# Designing a minibinder against a symmetrical bis(5'-nucleosyl)-tetraphosphatase

This site on the symmetrical bis(5'-nucleosyl)-tetraphosphatase from Eubacteriales is rich in lysine, arginine and histidine, with a few aromatic residues among them. Such long, flexible side chains offer both polar tips and nonpolar stems, so a binder has to balance charge pairing, hydrogen bonding and shape.

Target sequence: MDIQQANELAQRSMSTKRFSHTLRVVQWAQELAEKHHVDEVKAQIAAYLHDIKKEISLQEQIKLAKEWQLSQYAAAEDHPHVLHGPLAAYWLEHEGGYKDAEVLAAIANHTLGAPGMGKLEMLIYSADLTEPHRTFPNVDKLRQSLYDNLENGTLLCVEHTLNYLRKSKRVIHPQTRLTYEDLKRRQKFADR

Starting binder, 64 residues: MTYFVFVPARFMEILGEYLAVHGMNFEDLLKKRPKSVLTEEGILIAFDDEEDADNTEDNVFQVR

Computed backbone of the complex, before any changes:
Amino acid sequence: MDIQQANELAQRSMSTKRFSHTLRVVQWAQELAEKHHVDEVKAQIAAYLHDIKKEISLQEQIKLAKEWQLSQYAAAEDHPHVLHGPLAAYWLEHEGGYKDAEVLAAIANHTLGAPGMGKLEMLIYSADLTEPHRTFPNVDKLRQSLYDNLENGTLLCVEHTLNYLRKSKRVIHPQTRLTYEDLKRRQKFADR
Amino acid sequence: MTYFVFVPARFMEILGEYLAVHGMNFEDLLKKRPKSVLTEEGILIAFDDEEDADNTEDNVFQVR
Repeated sequence: MDIQQANELAQRSMSTKRFSHTLRVVQWAQELAEKHHVDEVKAQIAAYLHDIKKEISLQEQIKLAKEWQLSQYAAAEDHPHVLHGPLAAYWLEHEGGYKDAEVLAAIANHTLGAPGMGKLEMLIYSADLTEPHRTFPNVDKLRQSLYDNLENGTLLCVEHTLNYLRKSKRVIHPQTRLTYEDLKRRQKFADR
Repeated sequence: MTYFVFVPARFMEILGEYLAVHGMNFEDLLKKRPKSVLTEEGILIAFDDEEDADNTEDNVFQVR
């Protein structure tokens, strides 16, 4: 699959509003990939495809996640909006024949992160949260931190997400806790 | 045309922080958008412009 095919699949899979968000994520992901020497083609493909299962009904997302035995299903009742990444990655691989493991992981882990995330995964996770039209408090600081250092900026994005979930009284998915612990551990090694 | 965004009570701190970025508090919001309804369950915010409603929804709920 090339960038044009990813664009076309994304466009036919979602509303105009969701596709506009997708284009903004693609733009920001490409900028971060260039800055941090991450594969720009993979970054654009992952960004185009990250939301292709977002707008199917939550009932259908839960049904498919159960049917496909996705590990993220376990907290779906408390976190119904975390399934579309894993669903997209599974569908692309098993129905679409797509085999790029790095791109599939970036799509699968874009809402919850994962322990041991590579650069592409961190880049897509963070670009989704901080795309140019986001205007929530401190988003500009997050963007600057990502530009300066991808790992540190991603840690700040995960901290933002944890704080957001606490403030909105939502349950934190165990995978997001593991993501935070991993990035925090990486930071300690970099600082000594 | 009037566009509505319901913000549940558990999101009120987040809504307050978002408003503050734009130099507003809840009192300012209610003056600017007088058709809005505050209840124990949250606030139903009334907008005259769809883009303003969309921006508020996207940034308060931060849906990924």

Every structure and effect described here is computed rather than measured. Each mutant is compared with the template, the best design up to that point. Substitutions are always in the binder, and their contact partners are in the target.

## Helix 1, helix 3 and the C-terminal tail

The first mutant combines E17R and V63D. Glu17 in helix 1 forms a salt bridge with target Lys167, and Val63 in the tail makes a backbone hydrogen bond to target Arg134. The predicted effect is negative, and no reliable binding mode emerges. Putting arginine beside a lysine plausibly turns attraction into repulsion, though the two substitutions are not separated.

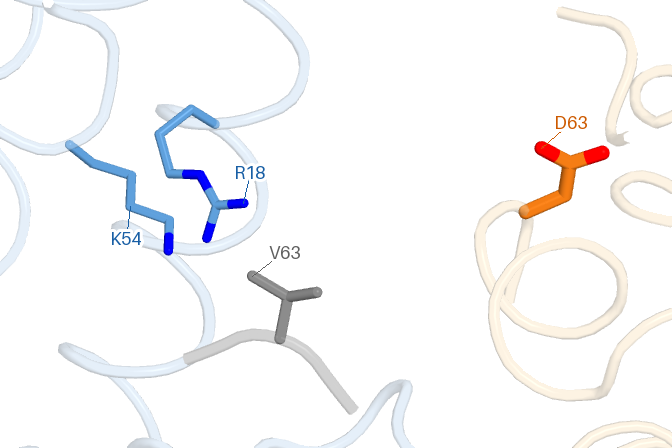
V63D laid onto the template's pose near target Arg18 and Lys54, with the old side chain gray, the new one orange and target residues blue. The close-ups each come from a single predicted structure, whose polar contacts are dashed; the description keeps to bonds found in a majority of the models.

Next come D58F and R64M. Asp58 in helix 3 pairs with target Lys17, while the terminal Arg64 bridges to Asp128, touches Tyr125 and Leu129, and hydrogen-bonds to Lys54, His84 and Tyr125. Predicted affinity is much higher, and this mutant becomes the template. Phe58 lies against target His21, Glu131, His133 and Arg134, with a backbone hydrogen bond to the last. Met64 keeps only the backbone bond to Lys54, and binder Arg10 loses its bond to target Ser168. Burying the new ring probably outweighs the lost polar contacts, but methionine may also contribute.

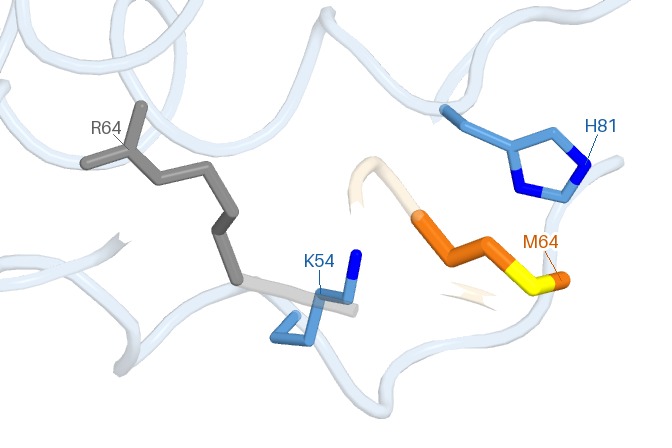
R64M near target Lys54 and His81, with the old binder laid onto the new pose.

D54L and N59Y both alter helix 3, where Asp54 pairs with target Lys17 and Asn59 hydrogen-bonds to Thr135 and touches Arg134. The modelled interface deteriorates sharply, leaving no dependable pose. Leucine cannot form the salt bridge, and tyrosine may be too large for asparagine's close polar fit.

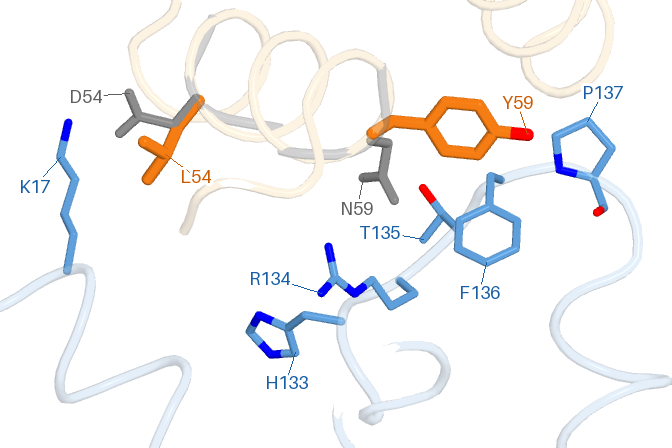
D54L and N59Y laid onto the template's pose near target Lys17 and the loop from His133 to Pro137.

In helix 1, R10E and I14Q replace an arginine touching target Ser168 and Lys169 and an isoleucine resting on Tyr164 and Lys167. The predicted effect is strongly negative, and the binder's placement is uncertain. Glutamine may suit the aromatic ring and lysine stem poorly, although the charge reversal could matter too.

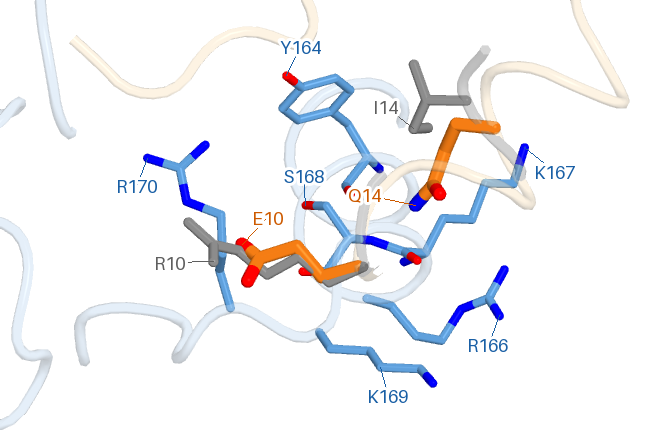
R10E and I14Q laid onto the template's pose near target Tyr164 and Arg166 through Arg170.

E13D shortens a side chain that touches target Lys167, and V60I enlarges a residue whose backbone bonds to Tyr164. Predicted affinity is far lower, without a convincing complex. The earlier contacts do not explain so large a response to conservative substitutions.

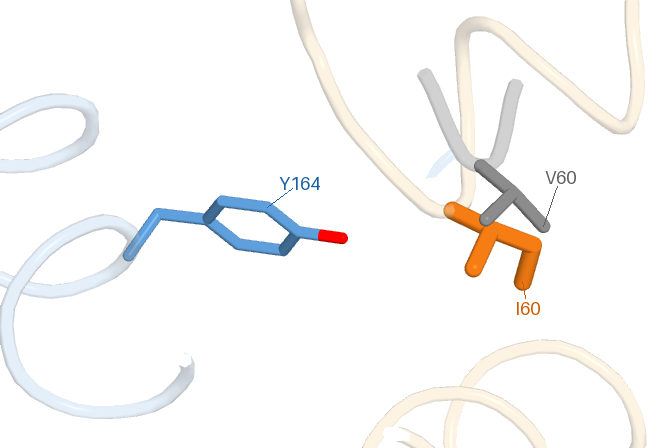
V60I beside target Tyr164.

F11W and F58N change two rings: Phe11 contacts target Ser168 and Arg170, and Phe58 covers the patch around His21 and Arg134. The modelled interface deteriorates badly and has no settled arrangement. Asparagine probably covers too little of that patch, while tryptophan may crowd its own neighbours.

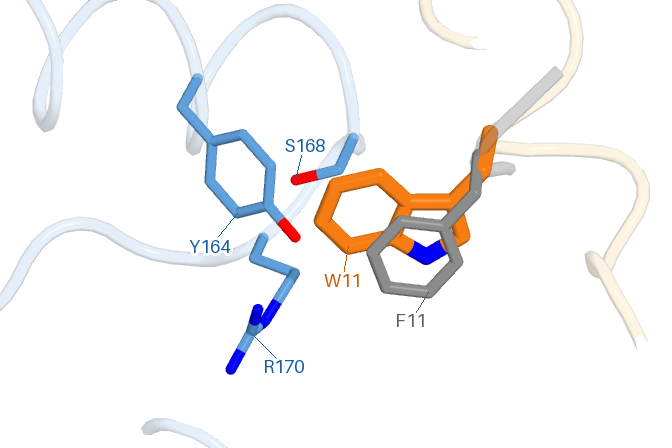
F11W laid onto the template's pose near target Tyr164, Ser168 and Arg170.

In the tail, Q62P is paired with M64R, which restores the original arginine. Gln62 touches target Phe136 and Tyr164 and hydrogen-bonds to His160 and, through its backbone, Tyr164. Met64 has its backbone bond to Lys54. Predicted affinity is much lower, and no pose can be trusted. Proline lacks a polar side chain and restricts the backbone, making it a likely contributor.

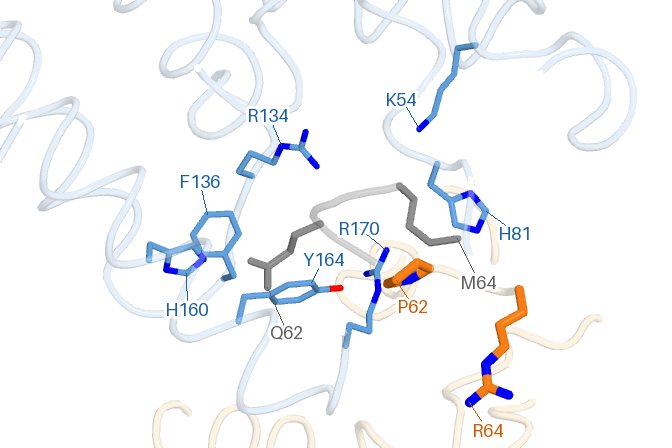
Q62P and M64R laid onto the template's pose among target residues including Lys54, Phe136, His160 and Tyr164.

Another mutant, F11V with Q62I, shrinks the residue against target Ser168 and Arg170 and replaces the glutamine bonded to His160. The predicted effect is heavily negative, with the binding mode unresolved. Valine offers less surface, and isoleucine, like proline, cannot make the side-chain hydrogen bond.

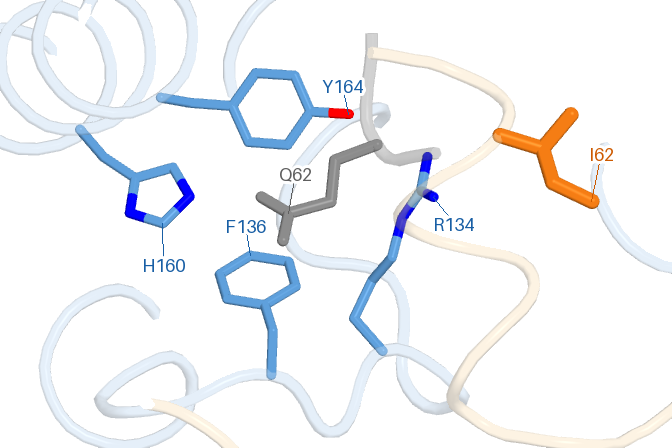
Q62I laid onto the template's pose near target Arg134, Phe136, His160 and Tyr164.

F58W and N59T alter the ring beside target His21 and the amide bonded to Thr135. Here the modelled interface deteriorates severely, and the binder finds no clear position. Tryptophan may overfill the patch, or threonine may be too short to reach its partners.

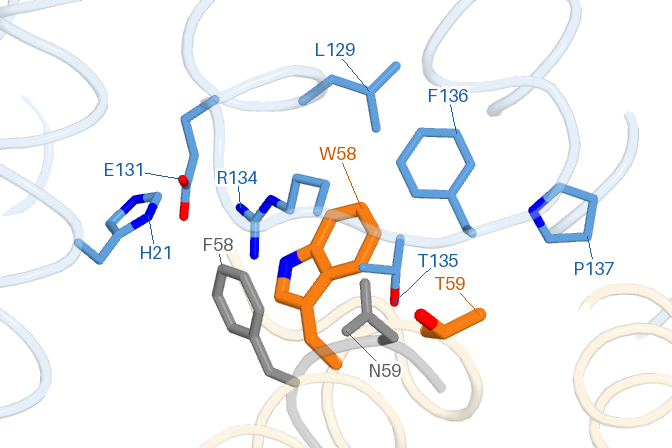
F58W and N59T near target His21, Leu129, Glu131 and Arg134 through Pro137.

## The Tyr164 to Arg170 stretch and the binder's outer loop

R10N is combined with V63D. In this template, Arg10 touches target Ser168 and Lys169, and Val63 rests on Tyr164. Predicted affinity is higher, so both substitutions are kept. Asn10 hydrogen-bonds to the Ser168 backbone. Asp63 forms a salt bridge with Arg170 and hydrogen-bonds to Tyr164 and, through its backbone, Lys54. Trading a positive charge for an amide and adding an acid plausibly suits this basic stretch. V63D also appeared in the first mutant, so its earlier outcome may reflect E17R or the different template.

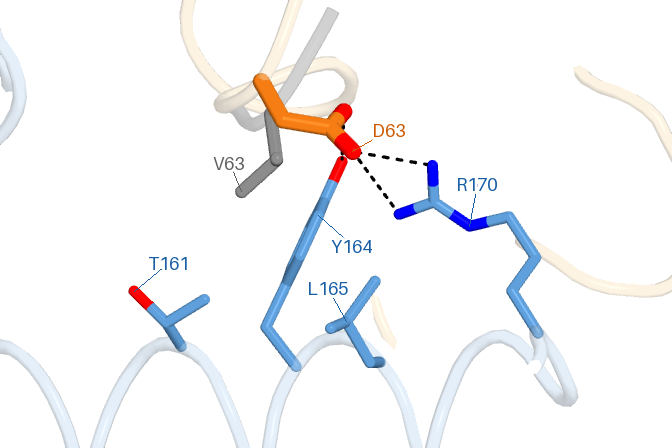
V63D near target Thr161, Tyr164, Leu165 and Arg170.

R33Y and K35G fall in a binder loop where neither residue has a steady target contact. The modelled interface improves, and the template takes both. The new residues make no lasting contact either, so contacts do not explain the gain. Reduced positive charge or a change in loop conformation might.

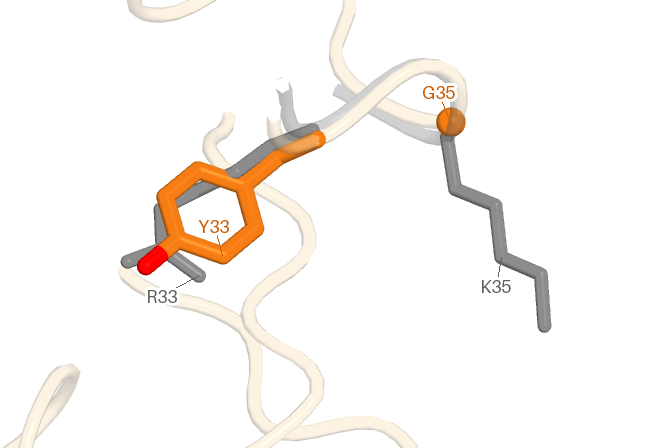
R33Y and K35G, with no target residue close enough to be drawn.

I14Y and M64F introduce two rings. Ile14 sits against target Tyr164, Lys167 and Ser168, while Met64 now touches His81 and makes a backbone bond to Arg18. The predicted effect is strongly negative. The pose shifts: Tyr14 reaches target Phe136 and Pro137, and Phe64 meets Thr111, Tyr164 and Leu165. Binder Asn10, Phe11 and Glu13 lose their respective contacts with Ser168, Arg170 and Lys167. The extra bulk apparently makes new contacts at the expense of better ones.

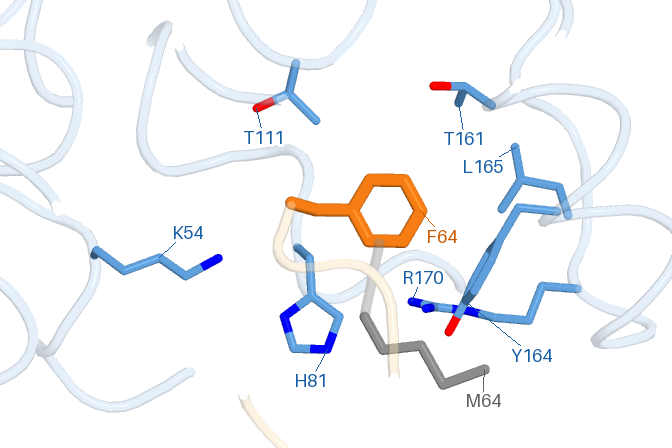
M64F among target residues including Lys54, Thr111, Tyr164 and Leu165, with the old binder laid onto the new pose.

I14V and D63S trim the isoleucine beside target Tyr164 and the aspartate paired with Arg170. Predicted affinity is far lower, and no credible complex forms. Serine cannot keep the salt bridge, and valine may leave a gap.

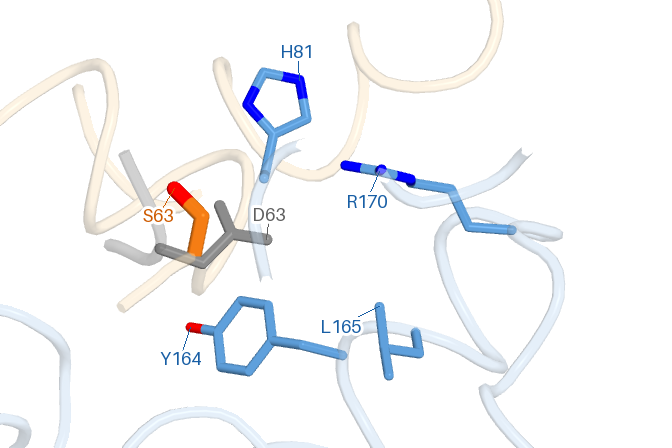
D63S near target His81, Tyr164, Leu165 and Arg170.

With N10Y and E13K, the residues replaced are the asparagine bonded to target Ser168 and the glutamate against Lys167. The modelled interface deteriorates greatly. Tyr10 touches Ser168 without the hydrogen bond, Lys13 only grazes Lys167, and binder Asp63 loses its packing against Tyr164. The lost bond and repulsion between lysines are both plausible causes.

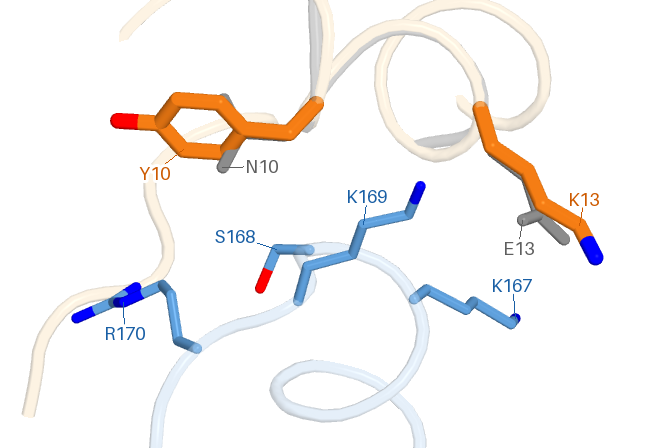
N10Y and E13K near target Lys167, Ser168, Lys169 and Arg170.

## The His21 patch and the His133 loop

N10E and F58D put acids in place of the amide bonded to target Ser168 and the ring against His21, Glu131, His133 and Arg134. The predicted effect is negative by a wide margin. Glu10 touches Ser168 and Lys169 but lacks the hydrogen bond. Asp58 and binder Glu57 both pair with target Lys17, yet these salt bridges seem not to compensate for the lost bond and ring.

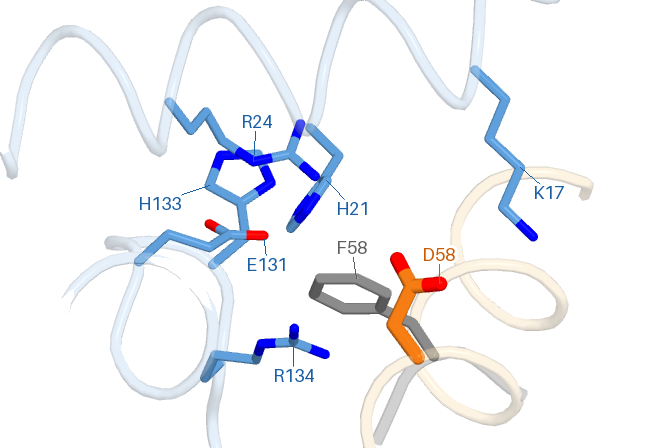
F58D near target Lys17, His21, Arg24, Glu131, His133 and Arg134.

I14Y returns alongside F58I, changing the isoleucine against target Tyr164 and Lys167 and the ring beside His21. Predicted affinity is much lower, with no well-defined pose. Tyrosine may again be too bulky, and branched isoleucine may not reproduce phenylalanine's flat surface.

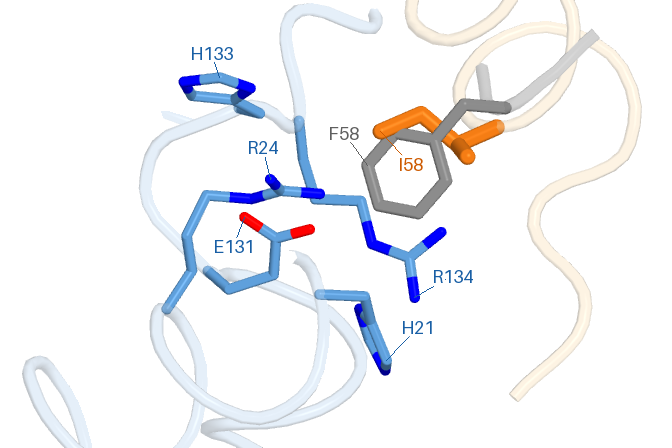
F58I near target His21, Arg24, Glu131, His133 and Arg134.

V37K in strand 2 and N55Q in helix 3 replace residues with no steady target contact. The predicted effect is positive, and both are retained. Gln55 hydrogen-bonds to the backbone of target His133, and binder Phe58 regains its backbone bond to Arg134, while Lys37 stays out of contact. Glutamine's longer reach is the likelier explanation, although no mutant isolates it.

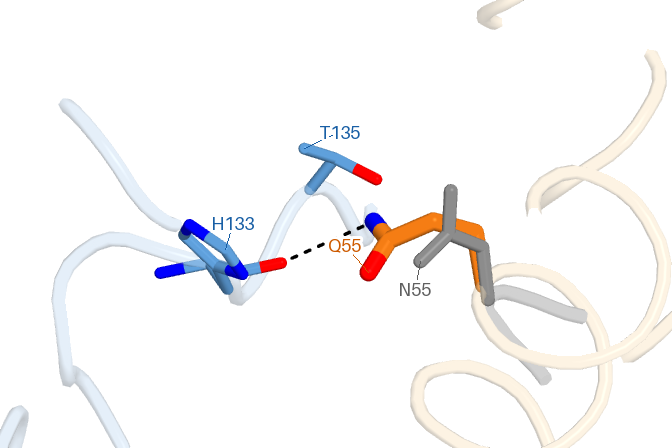
N55Q beside target His133 and Thr135.

## What the site favors

This last mutant is the best overall, with a confidently modelled interface and much higher predicted affinity than the start. It carries R10N, R33Y, K35G, V37K, N55Q, D58F, V63D and R64M.

Final binder: MTYFVFVPANFMEILGEYLAVHGMNFEDLLKKYPGSKLTEEGILIAFDDEEDADQTEFNVFQDM

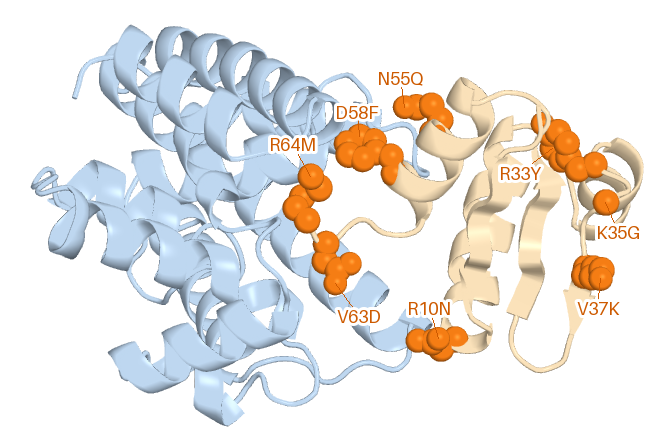
The final complex, with the target pale blue, the binder pale orange and side chains that differ from the start as orange spheres.

Because substitutions came in pairs, each preference is an inference. In helix 3, the predictions favor phenylalanine at binder position 58, covering target His21, Glu131, His133 and Arg134. They also favor amides at 55 and 59 to bond with the target's His133 to Phe136 loop, and acids at 50 and 54 facing Lys17.

In helix 1, they favor asparagine at 10 for the target's Ser168 backbone, phenylalanine at 11 against Arg170, isoleucine at 14 against Tyr164, and glutamates at 13 and 17 beside Lys167. In the tail, they favor glutamine at 62 for target His160 and aspartate at 63 for Arg170, with the backbone of binder Val60 and Gln62 bonding to Tyr164.

The predictions argue against positive charges facing target Lys167, against losing the hydrogen-bonding side chains at binder positions 10, 59 and 62, and against larger or smaller residues at 11, 14 and 58.